# Substitutions in a minibinder against a TipAS domain

The target is a TipAS antibiotic-recognition domain-containing protein from an Oscillospiraceae bacterium.

Target sequence: MFNMDTDMVMDIYNSQAKKFDREKFFDKEYSKREEHLKKCIEDLRESITPEQKPTMDRLLGAIQMYDDYIMKKSFGNGMKYMYELGMILKNKY

Starting binder: HKEARFMAILLDLGAVVSKFFYPKEMVKTAYSLSGGAITEEQFKEMIKKVKDKYAKAFKERLEEHRATLLRDGISEDFIKEMLEQTLAFIYA

A model of the two together, with the target as the first chain:
């Protein structure tokens, strides 16, 4: 059995990601919490000075990039786990 | 084709495991960055909720594929061990 490598997993990720909206993988509670987060961001935006705005924008950008990275990594880890387990059990049984 | 259907089922189940990893990593990150605002007890409770949710989700999703797997020649023992190994993995 071939081990799935990182490039193959990312090809599968890209193919599947268009079919699975992030919101479909996360329930209605995720949408509720996202709205709460947006409100907290807007409240903070109203409380900071103009001089602090560029720093806040950089933080929000960094959070978005981190979230995207963890989403992709989590997808890869789940796919690799299940593929490897499935192949091991297929050979065993 | 049975082989293609088996791989499609593995990808579908892998999506559930992927959904387990994501919130687990985000809770760990929030705890690490909280500066004490998230206590260790709160962290453990949040992680337990994630594990419980996705253990249940995996069990349910595997059960949805059970009949197809059996019809395609996959044994009961295979299905039982896949569930047991994955639950052990989630709760590790």
């Amino acid at each position: 059995m071939f081990n799935m490598d990182t490039d193959m997993v990312m090809d599968i990720y890209n193919s599947q990601a268009k079919k699975f909206d992030r919101e479909k993988f996360f329930d209605k509670e995720y949408s509720k919490r996202e709205e709460h987060l947006k409100k907290c961001i807007e409240d903070l935006r109203e409380s900071i000075t103009p001089e602090q705005k560029p720093t806040m924008d950089r933080l929000l950008g960094a959070i978005q990039m981190y979230d995207d990275y963890i989403m992709k990594k989590s997808f890869g880890n789940g796919m690799k786990y299940m593929y490897e387990l499935g192949m091991i059990l297929k050979n065993k049984y | 084709h049975k082989e293609a259907r088996f791989m499609a089922i593995l990808l579908d189940l892998g999506a559930v495991v992927s959904k387990f990893f994501y919130p687990k990593e985000m809770v760990k990150t929030a705890y690490s960055l909280s500066g004490g605002a998230i206590t260790e007890e709160q962290f453990k409770e949040m992680i337990k909720k994630v594990k419980d949710k996705y253990a249940k989700a995996f069990k349910e999703r595997l059960e949805e594929h059970r009949a197809t797997l059996l019809r395609d020649g996959i044994s009961e023992d295979f299905i039982k061990e896949m569930l047991e190994q994955t639950l052990a993995f989630i709760y590790a």

All structures and binding outcomes here come from prediction, and none has been measured.

## The faces opposite target M79 and M82

The first variant combines A15K and D77A. Binder A15 only grazes target M79, while binder D77 lies against target Y93. Together they are expected to raise affinity, so this becomes the reference, the design that new substitutions are built on and compared with. K15 now rests on target M79, and A77 keeps the Y93 contact. Lysine's long hydrocarbon stem plausibly covers methionine better, though dropping a charge beside an aromatic ring could also help.

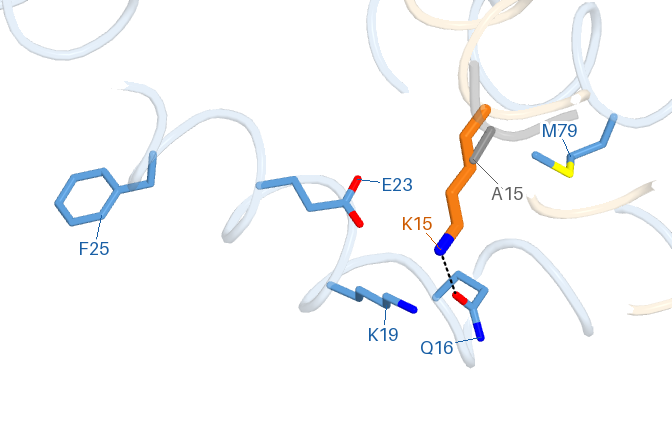
A15K near target Q16, F25 and M79, with the old side chain gray, the new one orange and target residues blue. In every panel, a dashed line is a polar contact in that particular model; the text follows the consensus of the predictions, so the two can differ.

Next come G14T and M82V. Binder G14 skims target G78, M79 and M82, and binder M82 contacts target M82 and L89. The thing to know about this pair is that it greatly weakens the predicted interaction. T14 presses into glycine's former neighbors, V82 hardly reaches the target, and binder L10 loses target M82. Crowding at one site and a gap at the other could both contribute.

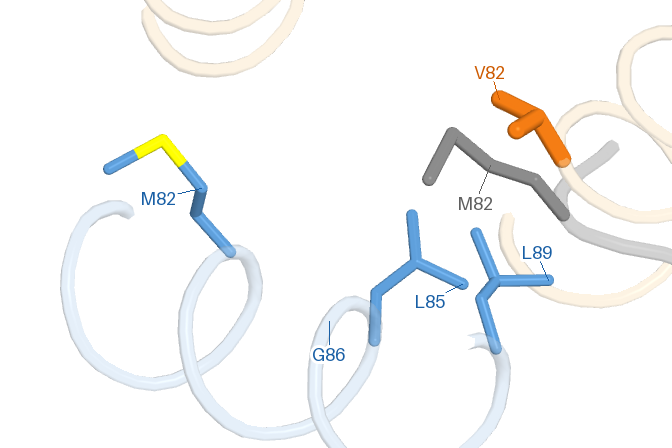
Binder M82V beside target M82, L85, G86 and L89.

G14M replaces the same glycine, alongside T86F, where the threonine hydrogen-bonds to target Y81. Grafting them onto the reference sharply loosens the modelled grip. M14 reaches as far as target F75, but binder F6 and M7 lose their contacts, as though the added bulk props the helix away. F86 also lacks threonine's hydrogen-bonding hydroxyl.

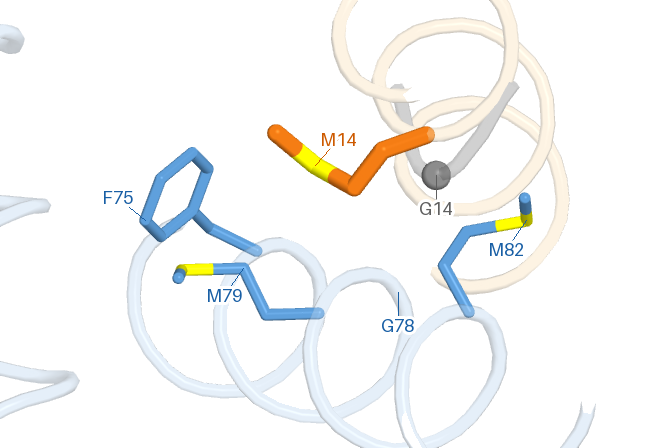
G14M among target F75, G78, M79 and M82.

E25Q and M82L change a binder glutamate lying on target I70 and the methionine facing target M82 and L89. They are expected to raise affinity, and this variant becomes the reference. Q25 adds a hydrogen bond to target Y66 and L82 adds contact with target L85, although binder T86 loses its hydrogen bonds to target Y81. Leucine may fill this hydrophobic patch better, but either substitution could be responsible.

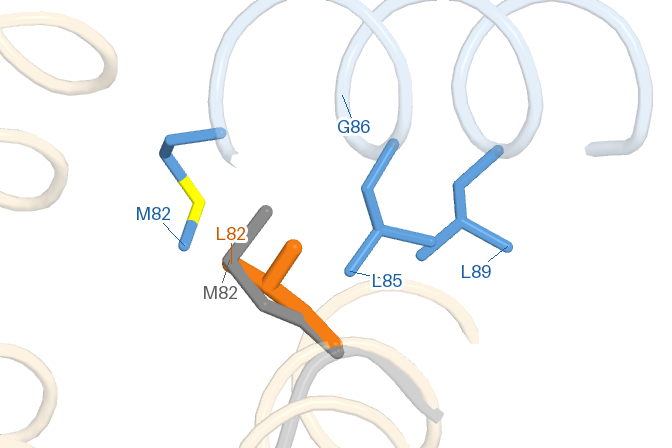
Binder M82L beside target M82, L85, G86 and L89.

L10H and F89H replace a binder leucine on target M82 and G86 and a phenylalanine on target Y81. This pair makes the predicted interaction much weaker. H10 keeps target M82 but loses G86, while H89 stays on Y81. Histidine is probably too polar for one or both sites, since burying its ring nitrogens without partners is costly.

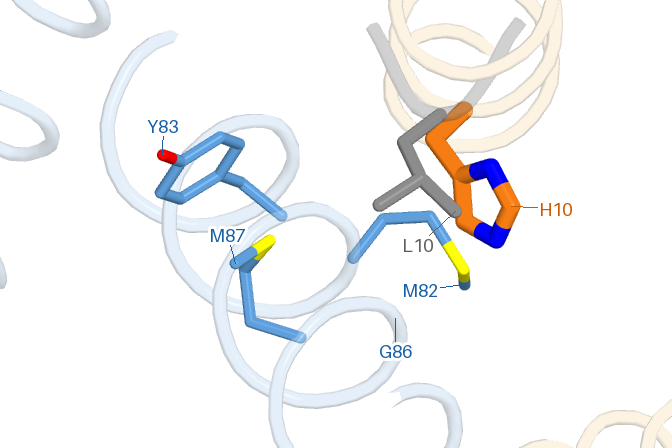
L10H facing target M82, Y83, G86 and M87.

T29F removes a threonine that hydrogen-bonds to target Y66, and L82M replaces the leucine spanning target M82, L85 and L89. Adding both loosens the modelled grip. F29 touches Y66 without the hydrogen bond, and the restored methionine misses target L85. Binder K15 and K19 also lose contact with target F25 and F26, respectively, so the cost may be spread across the interface.

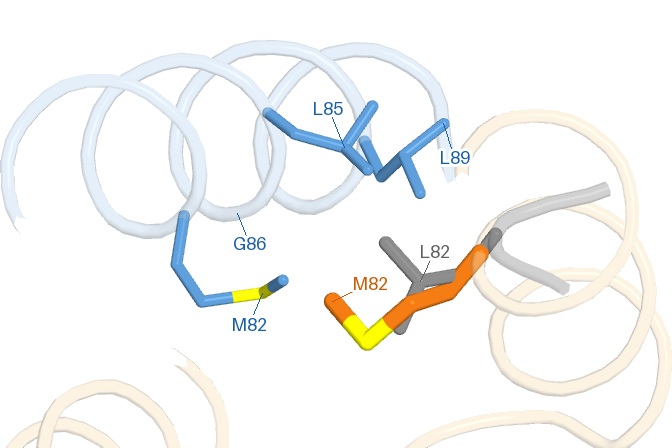
Binder L82M beside target M82, L85, G86 and L89.

## Along helix 1 and away from the interface

L11I alters a binder residue resting on target M79, and P23A one with no lasting target contact. They are expected to raise affinity, and both are carried forward in the new reference. I11 keeps M79 and A23 stays clear of the target. Elsewhere, binder T86 regains a hydrogen bond to target Y81, while binder K53 loses a salt bridge to target D27. The contacts give no clear explanation, though replacing proline with alanine may steady helix 1.

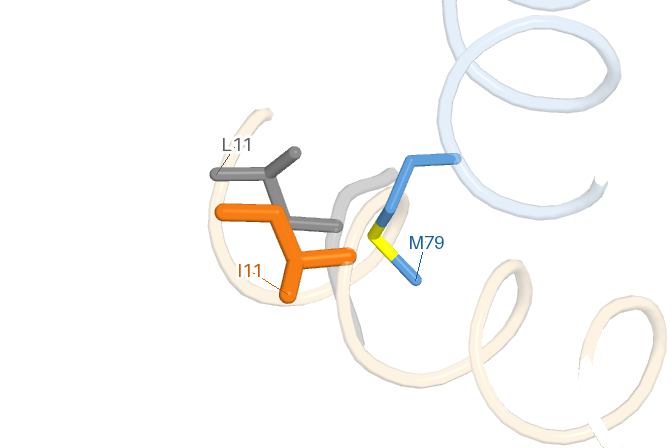
L11I next to target M79.

E3D and K49E change two binder residues that do not consistently reach the target. The pair leaves the predicted interaction essentially alone, so the reference stays. Neither new side chain finds a partner, which probably explains why even a charge reversal is tolerated.

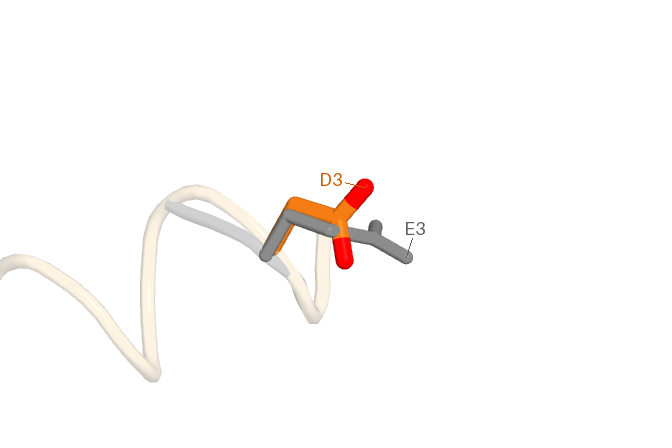
E3D, with no target residue close enough to draw.

F21L shrinks a binder ring lying over target S74, N77 and G78, while K51Q changes a residue away from the interface. Grafting them on leaves the modelled grip about unchanged, and they are not kept. L21 retains target S74 and N77 but loses G78, and Q51 makes no contact. A smaller hydrophobic side chain seems adequate at position 21.

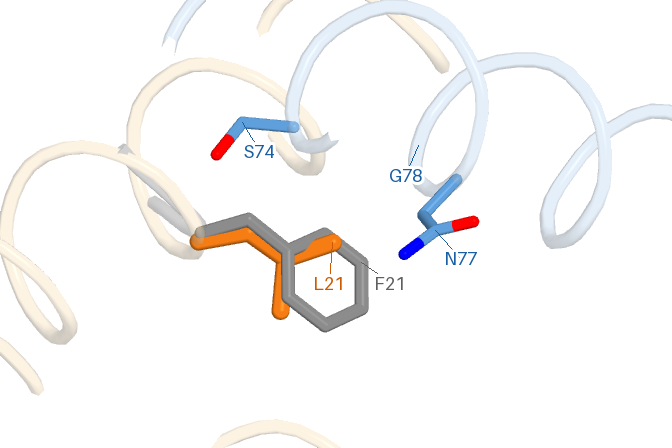
F21L over target S74, N77 and G78.

F6I and L13E affect binder contacts with target M87 and K90, and with target M82, respectively. They are expected to lower affinity. I6 keeps only K90, and E13 still sits against M82. Plausible costs are isoleucine's shorter reach and the loss of leucine's fit on the methionine, now met by a charged side chain.

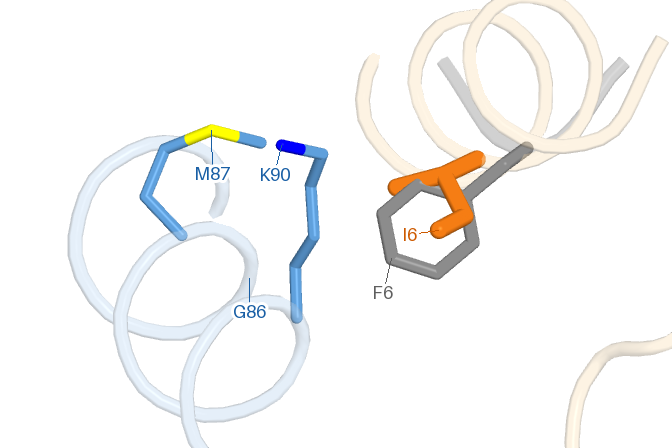
F6I near target G86, M87 and K90.

S18D replaces a binder serine hydrogen-bonded to the backbone of target S74 and F75, and L82V shortens the leucine on target M82, L85 and L89. Together they greatly weaken the predicted interaction. D18 bonds to the backbone of target G78 and M79 instead, V82 keeps only target L89, and binder K15 loses target F25 and M79. Aspartate may fit poorly in serine's niche, and valine again looks too short.

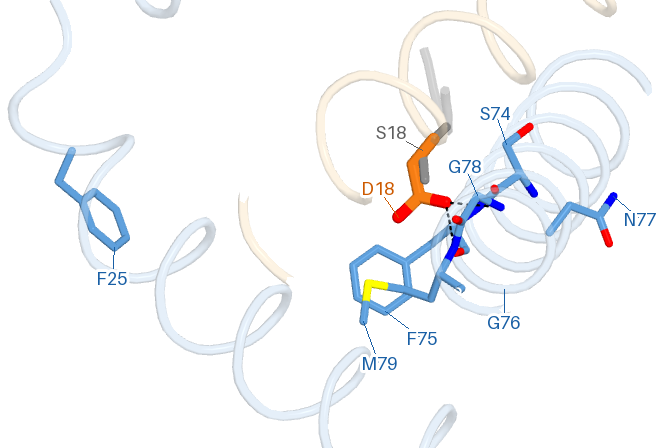
S18D among target S74, F75, G78 and M79.

## Around target Y66, Y93 and F25

T29F returns, again replacing the hydrogen-bond partner of target Y66, now with A77L at a binder alanine touching target Y93. The modelled grip is about unchanged, and the reference stays. Both new side chains contact the same tyrosines as before, though F29 has no hydrogen bond. That bond appears dispensable here, unless L77 compensates for it.

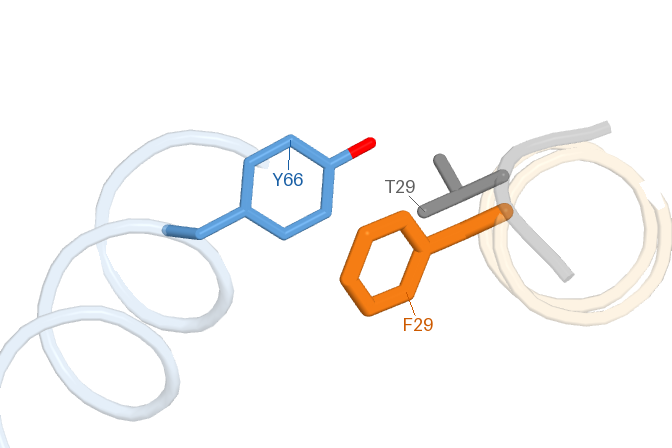
T29F beside target Y66.

G14Y and A77Y put tyrosines at the binder glycine skimming target G78, M79 and M82 and at the alanine by target Y93. They are expected to lower affinity sharply. Y14 contacts those residues plus target F75, Y77 stays on Y93, and binder L10 loses target M82. Threonine, methionine and tyrosine at position 14 have each accompanied a large predicted loss. None was tested alone, but the pattern suggests there is no room for them.

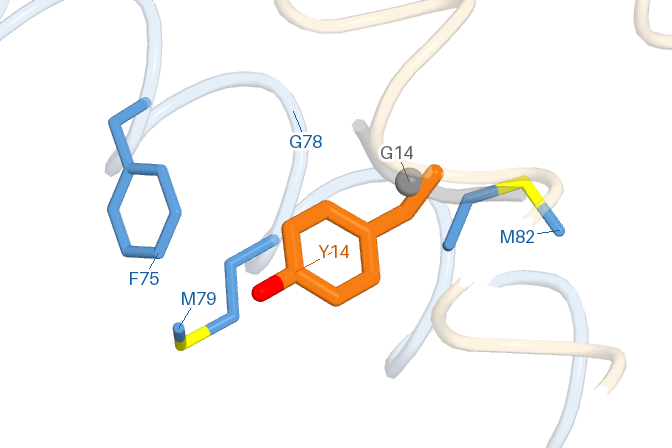
G14Y among target F75, G78, M79 and M82.

K19E and E81D change two charged binder residues. K19 lies on target F25 and F26 and hydrogen-bonds to the F25 backbone, while E81 touches target L89, forms a salt bridge with K92 and hydrogen-bonds to Y93. The pair weakens the predicted interaction. D81 preserves all those interactions, whereas E19 disengages. Position 19 is therefore the likelier cause, as glutamate cannot donate a hydrogen bond the way lysine does.

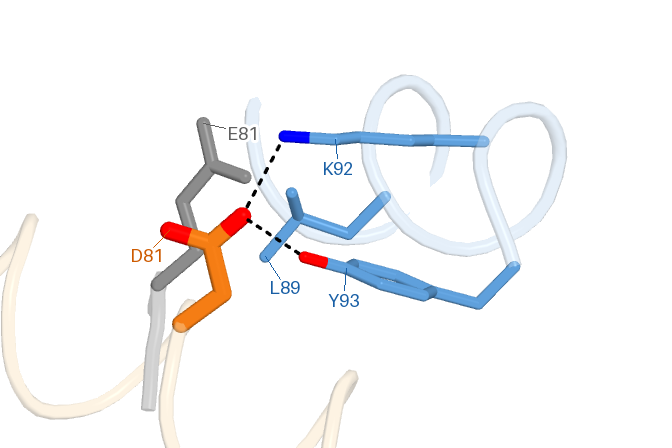
E81D near target L89, K92 and Y93.

L10F enlarges the binder leucine on target M82 and G86, and E81I replaces the glutamate bonded to target K92 and Y93. Grafting them on greatly loosens the modelled grip. F10 keeps leucine's partners, but binder F6 loses target M87, perhaps because the ring shifts the helix. I81 still touches target L89 and Y93 but can form neither the salt bridge nor the hydrogen bond.

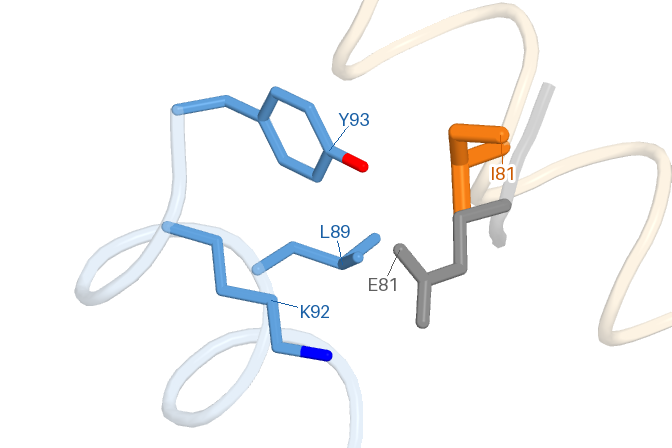
E81I near target L89, K92 and Y93.

F78E and F89Y change binder rings that lie on target L89, K90 and Y93, and on target Y81, respectively. They are expected to lower affinity. Y89 keeps its partner, but E78 holds only Y93, and the nearby binder residues I74, A77 and E81 lose contacts too. F78 probably anchors this end of the interface with a broad nonpolar surface that glutamate lacks.

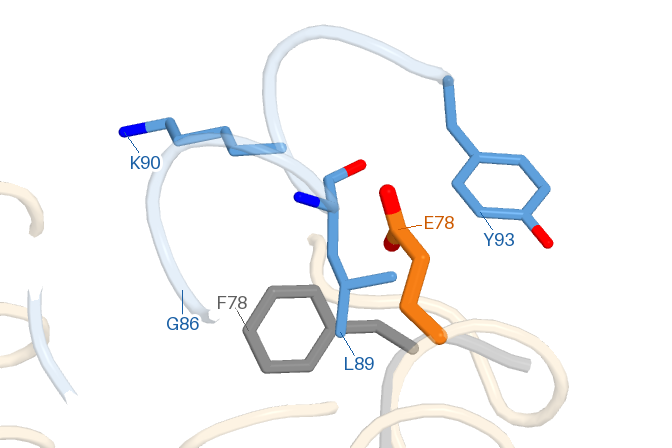
F78E facing target G86, L89, K90 and Y93.

K19F replaces the binder lysine on target F25 and F26, and F78Q the ring on target L89, K90 and Y93. This combination makes the predicted interaction far weaker. F19 contacts target F20 and F25 but loses F26 and the backbone hydrogen bond. Q78 touches Y93 and bonds to the L89 backbone, yet loses K90. Its neutral amide seems no better a stand-in for the ring than glutamate, though the change at 19 may share the cost.

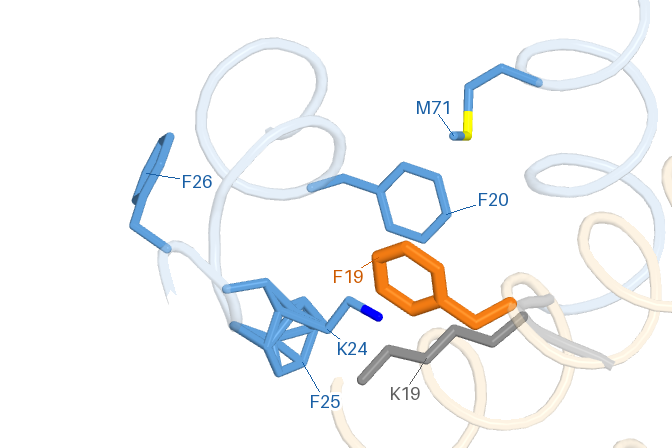
K19F among target F20, F25, F26 and M71.

## The contacts with target M82 and their neighbors

L13V shortens a binder leucine touching target M82, and T29Y replaces the threonine bonded to target Y66. Adding them loosens the modelled grip. Both residues keep their partners, but the hydrogen bond goes. Since that loss was tolerated with T29F and A77L, a poorer fit of valine at 13 is a reasonable suspect, although the contacts do not settle it.

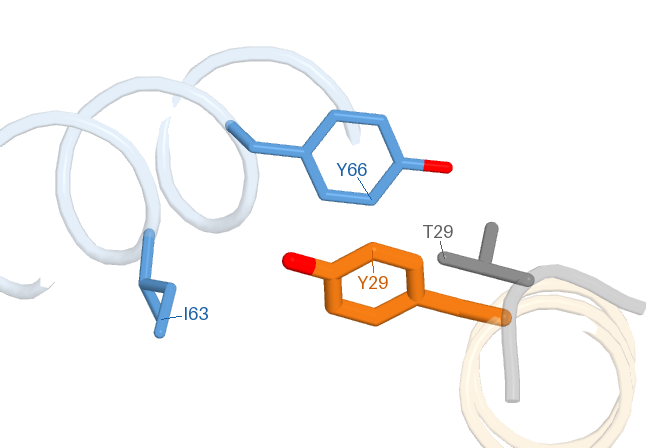
T29Y beside target I63 and Y66.

V17M changes a binder valine on target G78 and Y81, while L82M again replaces the leucine on target M82, L85 and L89. They are expected to leave affinity roughly intact, and the reference stays. M17 trades target G78 for target M82, and binder M82 again misses target L85. Methionine thus looks workable at 82, possibly helped by the new contact from position 17.

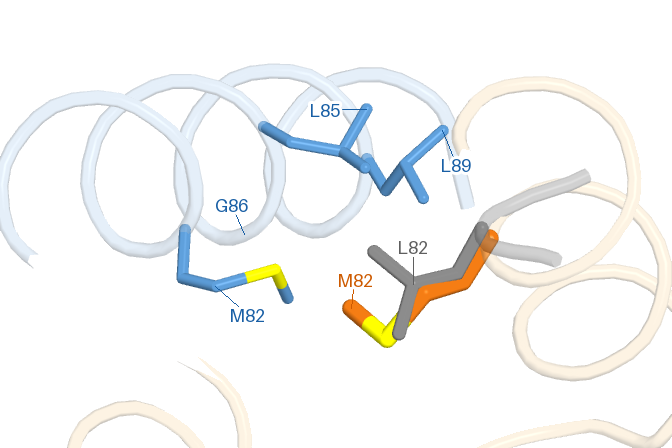
Binder L82M beside target M82, L85, G86 and L89.

## The whole interface

The best design carries A15K, D77A, E25Q, M82L, L11I and P23A. It is predicted to bind far better than the starting binder, with a confidently modelled interface.

Final binder: HKEARFMAILIDLGKVVSKFFYAKQMVKTAYSLSGGAITEEQFKEMIKKVKDKYAKAFKERLEEHRATLLRDGISEAFIKELLEQTLAFIYA

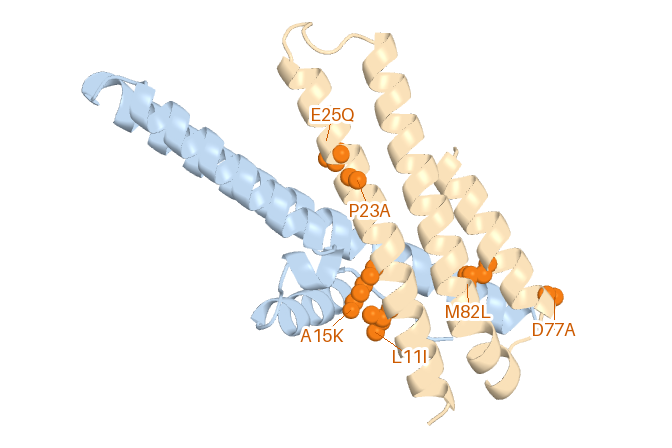
The final complex, with the target pale blue, the binder pale orange and side chains that differ from the start as orange spheres.

Substitutions came in pairs, so preferences at single positions are inferences. The predictions favor a close hydrophobic fit of binder helices 1 and 3 against the target helix running from S74 to K92. That means leucines at binder positions 10 and 13 around target M82, leucine or possibly methionine at 82, and glycine at 14. Binder F6 and F78 cover the region around target K90, and F89 meets target Y81.

The favored polar residues on the binder are S18 against the target backbone, lysines at 15 and 19 by target F25, and an acid at 81 for target K92 and Y93. Positions 3, 21, 49 and 51 look tolerant of the changes tried.

The predictions argue against bulk at 14, valine at 82, polar replacements for F78, and swapping out L10, L13 or K19, even when the replacement touches as much of the target as the original.